Side-chain changes in a minibinder against a YbaB/EbfC family protein

The target is a YbaB/EbfC DNA-binding family protein from Micromonosporaceae, possibly a single domain of it, and the binder is a 65-residue minibinder.

Target sequence: MAERARRIREAVTVASAELTSEDHAVTVVVGPGGAVRDLQFTSRAARYTGAELGALVVRTIREATGLLQRDLAETLAEITGRRDAAPFAPLPTPAQLRAELDRDAGTPR

Starting binder sequence: MSKEKKEIEIVITRGDALFLLQALRGQSGPRARALYRSIREALARALDDGDDDATVRVRFEIPLP

The two are predicted to dock like this:
Amino acid sequence: MAERARRIREAVTVASAELTSEDHAVTVVVGPGGAVRDLQFTSRAARYTGAELGALVVRTIREATGLLQRDLAETLAEITGRRDAAPFAPLPTPAQLRAELDRDAGTPR
Amino acid sequence: MSKEKKEIEIVITRGDALFLLQALRGQSGPRARALYRSIREALARALDDGDDDATVRVRFEIPLP
């Protein structure tokens, strides 16, 4: 029991994904919980309006996080021996993210 | 050889700005930190009514390759 929990924790800790948008304007590297480890823009980003670039950044991060969660679900299925146990853990909703940021926003700047 | 910096502007919903803040929090990369800081400042200036569908203009500088 303790060994399985440790293997799960390690799999979560080392999980990462890198995704470059199709036009090569944005590259992101995400880690556990969808935390962005790196974010890069190329000169091609200057060809977008601010709204287009903003949507691209958000979409690229969401897609990278989805890939990470799918790969992690497969790894967890191997560790637990159960294939259908929450294979696609849900991404945080905007409400969940807002609640977390409101807790952090109580800290002075 | 130093790289030139470029100002980038993104326009996102307030809900997406909060998502990006959470995703970028605690990052040490200079690009991620610059975006995090600029989003936080833009939200602080515009943060009066909490409408997640309102748009936020975020300007920040990054080094170009």

The site combines a target strand (G34 to F41), a largely nonpolar helical face (G50 to R62) and a later helix bearing L97, R98 and L101. The starting binder lays its first strand and first helix along the helical face, while its second helix meets the target strand. All structures here are computed, so every effect on binding is a prediction rather than a measurement. Each mutant carries a change to the binder and is compared with the running best, initially the starting design.

1. Q22L replaces a glutamine in the first helix that packs against target L97. Predicted binding is about the same, and the change is not kept. The leucine rests on target P92 instead, and binder A23 gains packing with target V36, so the mutant seems to trade one contact for others of similar worth.

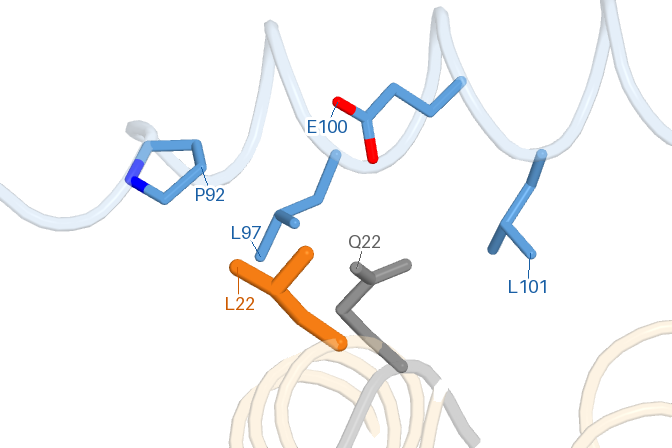
Q22L near target P92, L97, E100 and L101, with the old side chain in gray, the new one in orange and target residues in blue. In every panel, a dashed line is a polar contact in that particular model; the discussion ignores those that don't recur across predictions.

2. L35S alters a leucine in the second helix that only grazes target L39. The mutant is predicted to bind more weakly and is set aside. Serine makes no lasting target contact. So slight a loss hardly explains the result, and the leucine may also support the binder's own fold.

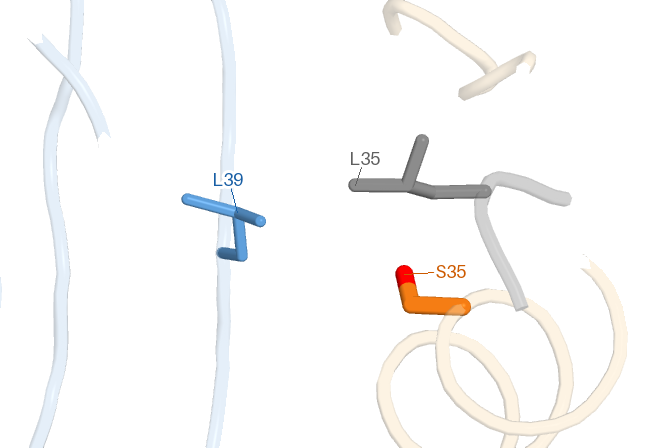
L35S beside target L39.

3. D16W exchanges an aspartate in the first helix that packs on target V58 and forms a salt bridge with target R62. This mutant is predicted to bind much more weakly and is discarded. No reliable binding arrangement emerges, so its contacts are unknown. Tryptophan cannot supply the salt bridge and may be too large for the space.

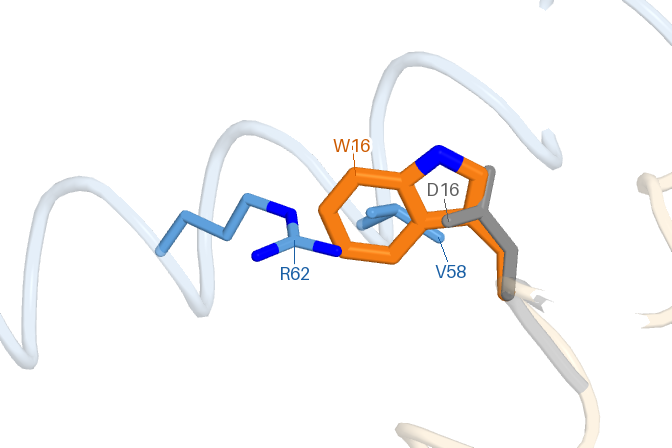
D16W laid onto the earlier design's pose, with target V58 and R62.

4. A44T changes an alanine in the second helix with no persistent target contact. Predicted binding is essentially unchanged, and alanine stays. Threonine also remains clear of the target, as fits a position outside the interface.

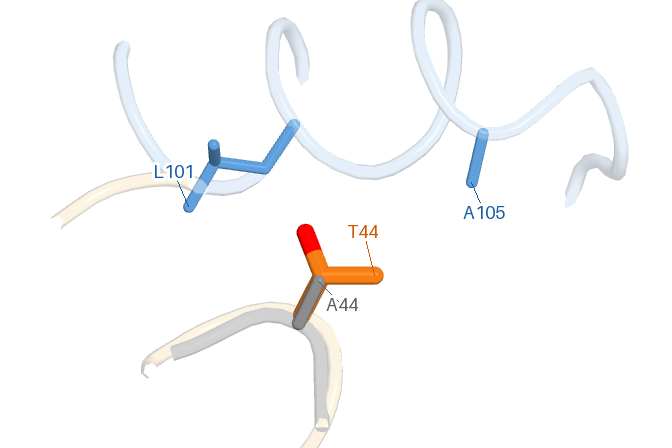
A44T with target L101 and A105, the old binder laid onto the new pose.

5. R31N shortens an arginine in the second helix that forms a salt bridge with target D38, hydrogen-bonds to the backbone of target L39 and packs on target L39 and Q40. The mutant is predicted to bind more tightly and becomes the running best. Asparagine gives up the salt bridge, keeps the L39 contacts and hydrogen-bonds to Q40. Binder G29 gains a backbone hydrogen bond with target R37, while binder Q27 leaves target V36. A short polar side chain probably lets this region settle more closely along the target strand.

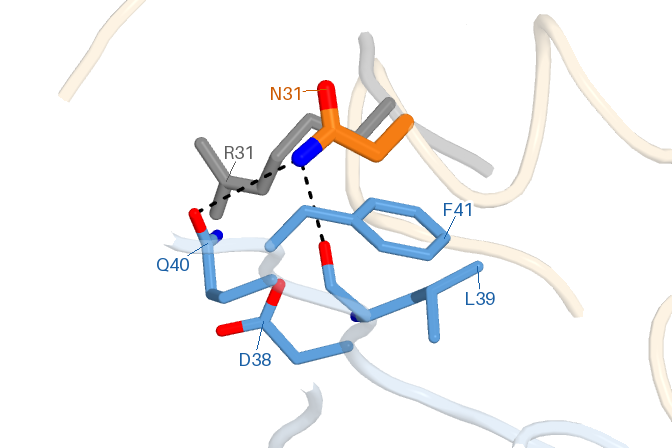
R31N among target D38, L39, Q40 and F41.

6. V11E acts on a valine in the first strand that packs on target G50 and A51 and shares a backbone hydrogen bond with that glycine. The mutant is predicted to bind about as tightly, so valine remains. Glutamate preserves the backbone bond and the A51 packing, which apparently suffice. Elsewhere, the binder's own G50 loses its backbone hydrogen bond to target R98, without evident cost.

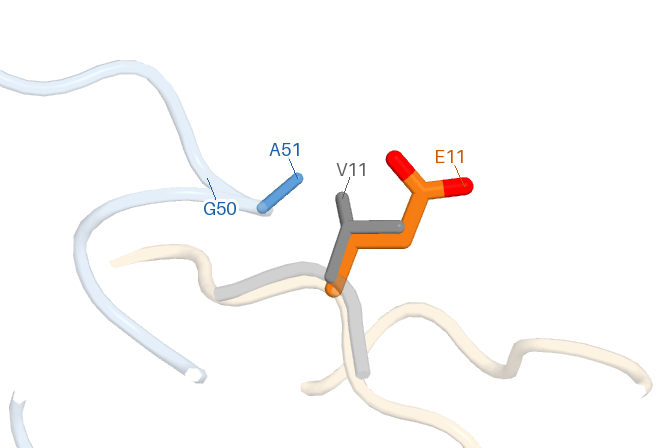
V11E next to target G50 and A51.

7. N31F substitutes the asparagine that hydrogen-bonds to target Q40 and the target L39 backbone. The mutant is predicted to bind more weakly, and asparagine is retained. Phenylalanine merely brushes L39, the binder shifts, and the bonds from binder G29 to target R37 and binder G50 to target R98 disappear. The likely cause is that the ring cannot make the hydrogen bonds this stretch of target strand invites.

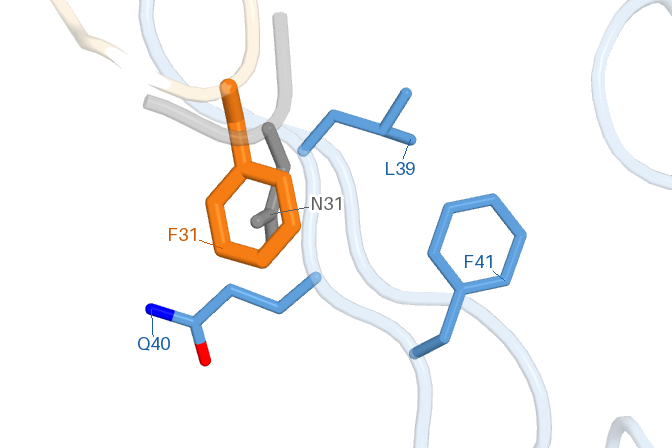
N31F with target L39, Q40 and F41.

8. D16Y replaces the aspartate that lies against target V58 and pairs with target R62. Here the binder is predicted to bind far more weakly, and the change is dropped. As with tryptophan, the model finds no dependable placement. Both aromatic residues remove charge and add bulk, so either effect could be responsible.

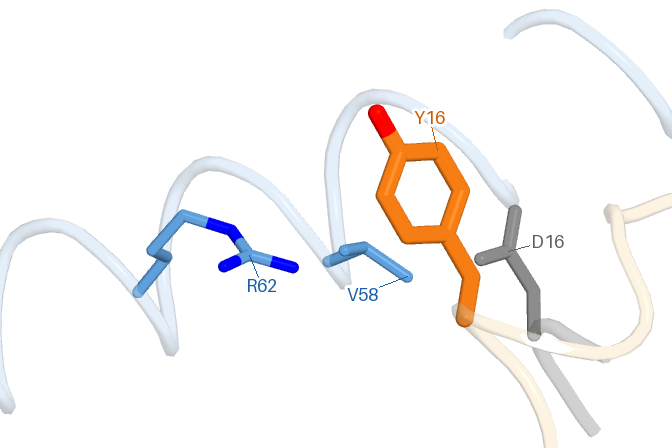
D16Y near target V58 and R62.

9. A23P changes an alanine in the first helix whose backbone hydrogen-bonds with that of target V36. Predicted binding holds roughly level, and the change is not adopted. Proline keeps the bond and packs on target I61, while binder S28 and A32 gain contacts with target V36. Binder F19 loses target I61, however, and binder G50 releases target R98, so gains and losses may cancel.

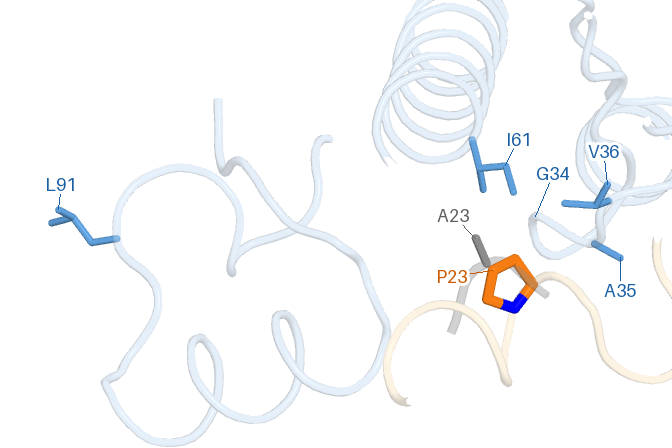
A23P among target G34, A35, V36, I61 and L91.

10. E9Y replaces a glutamate in the first strand that lightly touches target G50 and L53. The mutant is predicted to bind more weakly and is not pursued. Tyrosine touches the same residues just as lightly, and the bonds from binder G29 to target R37 and binder G50 to target R98 are lost. The local contacts offer no explanation, so the effect may be indirect.

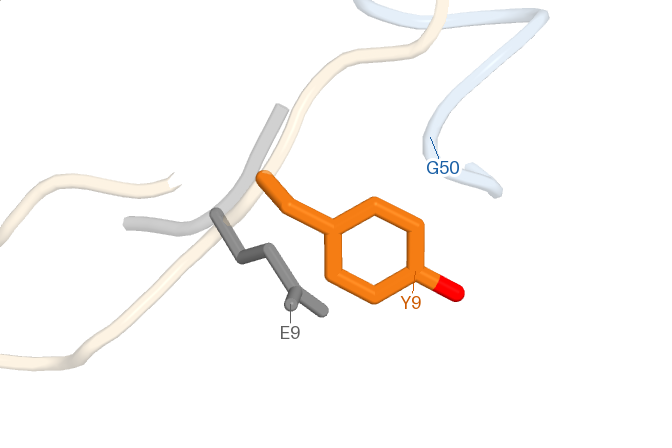
E9Y beside target G50.

11. V11H puts histidine in place of the valine lying on target G50 and A51. No real difference in binding is predicted, and the running best stands. Histidine keeps the packing and the backbone bond, suggesting room for a larger side chain. Target R98 loses both its bond to binder G50 and its salt bridge with binder D52, so neither appears essential.

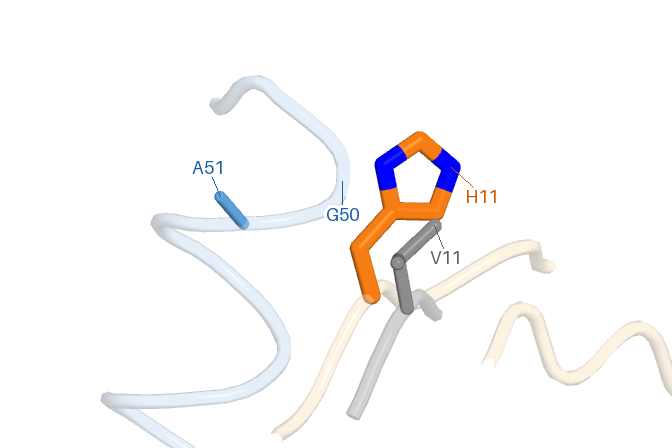
V11H against target G50 and A51.

12. Q22E introduces a negative charge at the glutamine that packs on target L97. The mutant is predicted to bind much as before and is not kept. Glutamate finds no regular partner, and binder G50 again lets go of target R98. Together with Q22L, this suggests that the L97 contact contributes little.

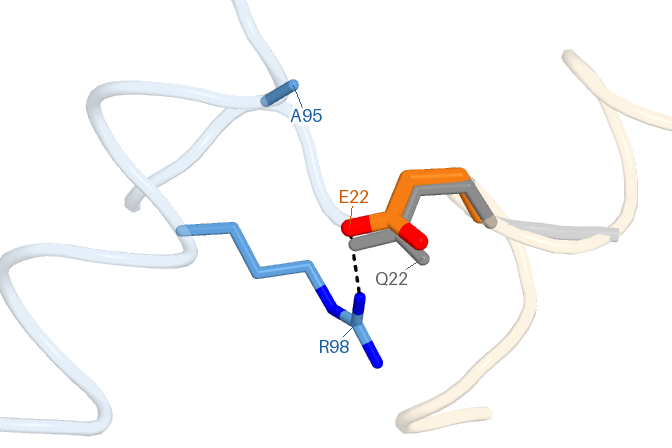
Q22E with target A95 and R98, the old binder laid onto the new pose.

13. L18S trims a leucine in the first helix that, in the running best, only skims target L97, R98 and L101. Predicted binding is comparable, and leucine stays. Serine has no sustained target contact. Target R98 loses its bond to binder G50 but also moves clear of the like-charged binder R14, and these small effects may offset each other.

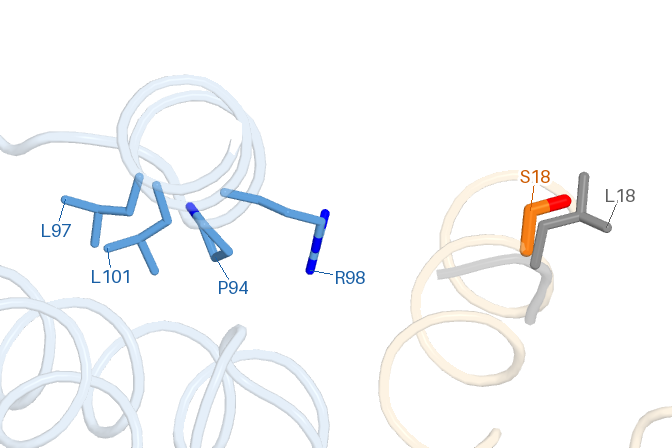
L18S near target P94, L97, R98 and L101.

14. V11G removes the side chain that packs on target G50 and A51. The mutant is predicted to bind more weakly, so valine is retained. The backbone bond to target G50 survives, but the packing is gone, as is the bond from binder G50 to target R98. Since glutamate and histidine also lose the latter bond, the penalty more plausibly comes from the missing packing or from glycine loosening the strand.

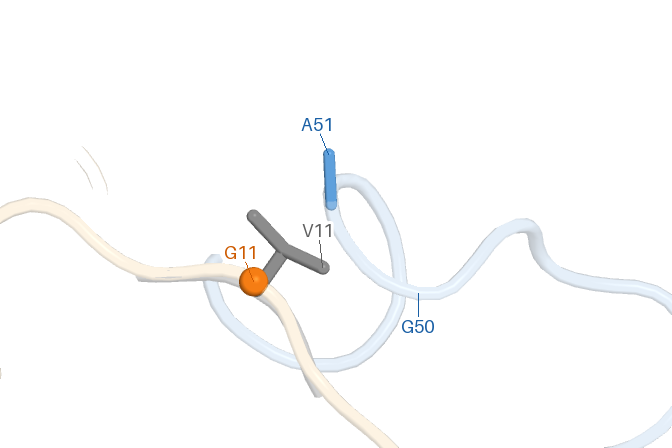
V11G beside target G50 and A51.

15. E9Q neutralizes the glutamate that grazes target G50 and L53. The mutant is predicted to bind about equally well and is not carried forward. Glutamine brushes only target G50, and the bond from binder G50 to target R98 lapses. The charge seems dispensable, which points to tyrosine's size or character as the source of its penalty.

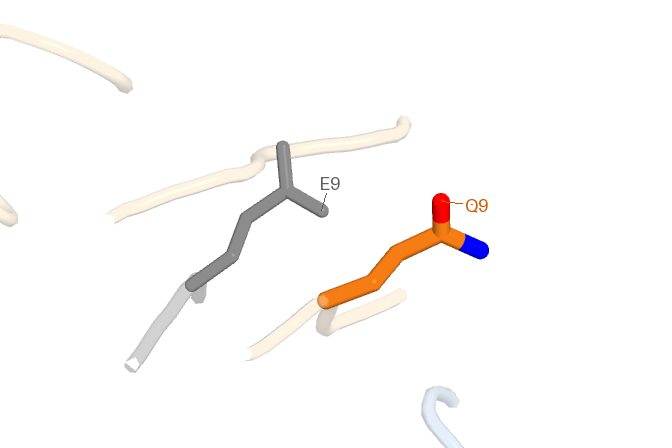
E9Q, with no target residue close enough to be drawn.

16. I8L changes an isoleucine in the first strand that, in the running best, makes only faint contact with target L53. This mutant is predicted to bind more tightly and takes over as the running best, carrying R31N with it. Leucine packs on target F41, A45, A46 and L53. Branching farther from the backbone probably lets it reach into this nonpolar pocket, outweighing the lost contacts of binder V11 with target A51 and binder G29 with target R37.

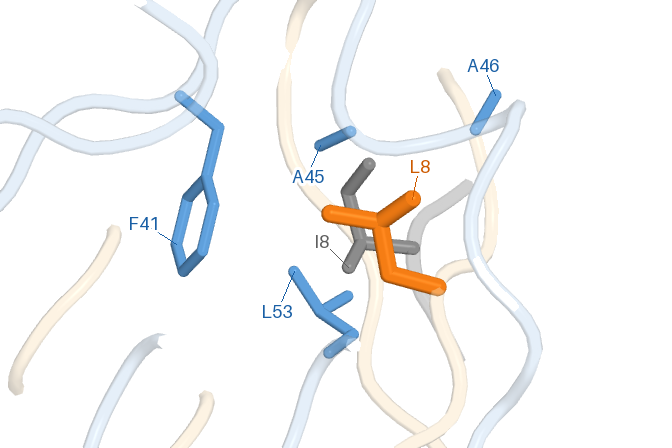
I8L among target F41, A45, A46 and L53.

17. M1S replaces the binder's first residue, a loop methionine with no stable target contact. The mutant is predicted to bind more tightly and becomes the running best, retaining R31N and I8L. Serine likewise stays off the target, so the contacts do not account for the gain.

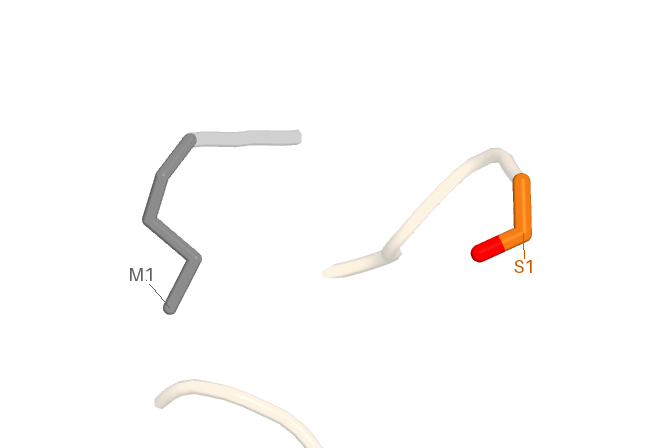
M1S with the old binder laid onto the new pose and no target residue close enough to be drawn.

18. I10L alters an isoleucine in the first strand that packs on target L53 and G54. Predicted binding scarcely moves, and isoleucine is kept. Leucine covers the same residues, so either shape seems to suit this nonpolar surface.

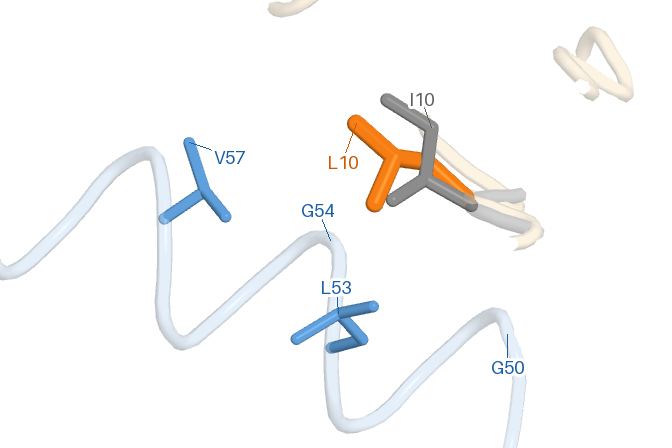
I10L with target G50, L53, G54 and V57.

19. V11A shrinks the valine, which now packs on target G50 alone and still bonds to its backbone. The mutant is predicted to bind about as tightly, leaving the running best in place. Alanine preserves both interactions, suggesting that a methyl group is enough to supply what glycine lacks.

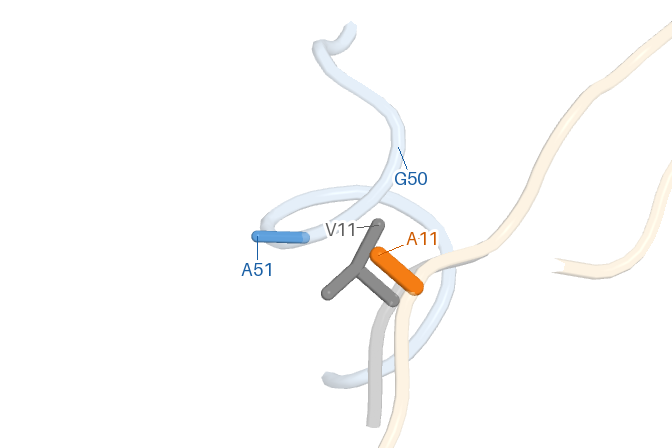
V11A next to target G50 and A51.

The best design overall combines M1S, I8L and R31N. It is predicted to bind far more tightly than the starting design, and its interface is modelled with confidence.

Final binder sequence: SSKEKKELEIVITRGDALFLLQALRGQSGPNARALYRSIREALARALDDGDDDATVRVRFEIPLP

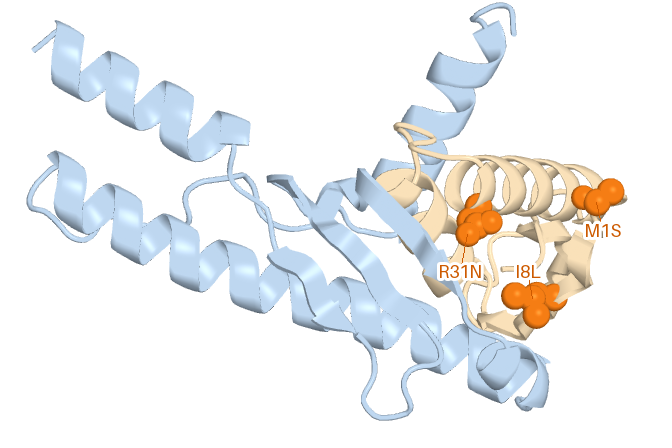
The final complex, with the target in pale blue, the binder in pale orange and the side chains that differ from the start as orange spheres.

Against this target, the predictions favor leucine at binder position 8 to fill the pocket of target F41, A45, A46 and L53, and isoleucine or leucine at position 10 over target L53 and G54. They favor aspartate at position 16, facing target R62, and asparagine at position 31, hydrogen-bonding to target Q40 and the target L39 backbone. Position 11 bonds to the backbone of target G50 and accepts varied side chains, provided it has one. Binder F19 and L20 on target V58, L24 on target V36, and F60 and I62 on target F41 add nonpolar packing, although they are untested.

Binder positions 18 and 22 and the contacts with target R98 appear more forgiving, and serine is favored at position 1 for no visible reason. The predictions disfavor tryptophan or tyrosine at binder position 16 most strongly, and also phenylalanine at 31, tyrosine at 9, glycine at 11 and serine at 35.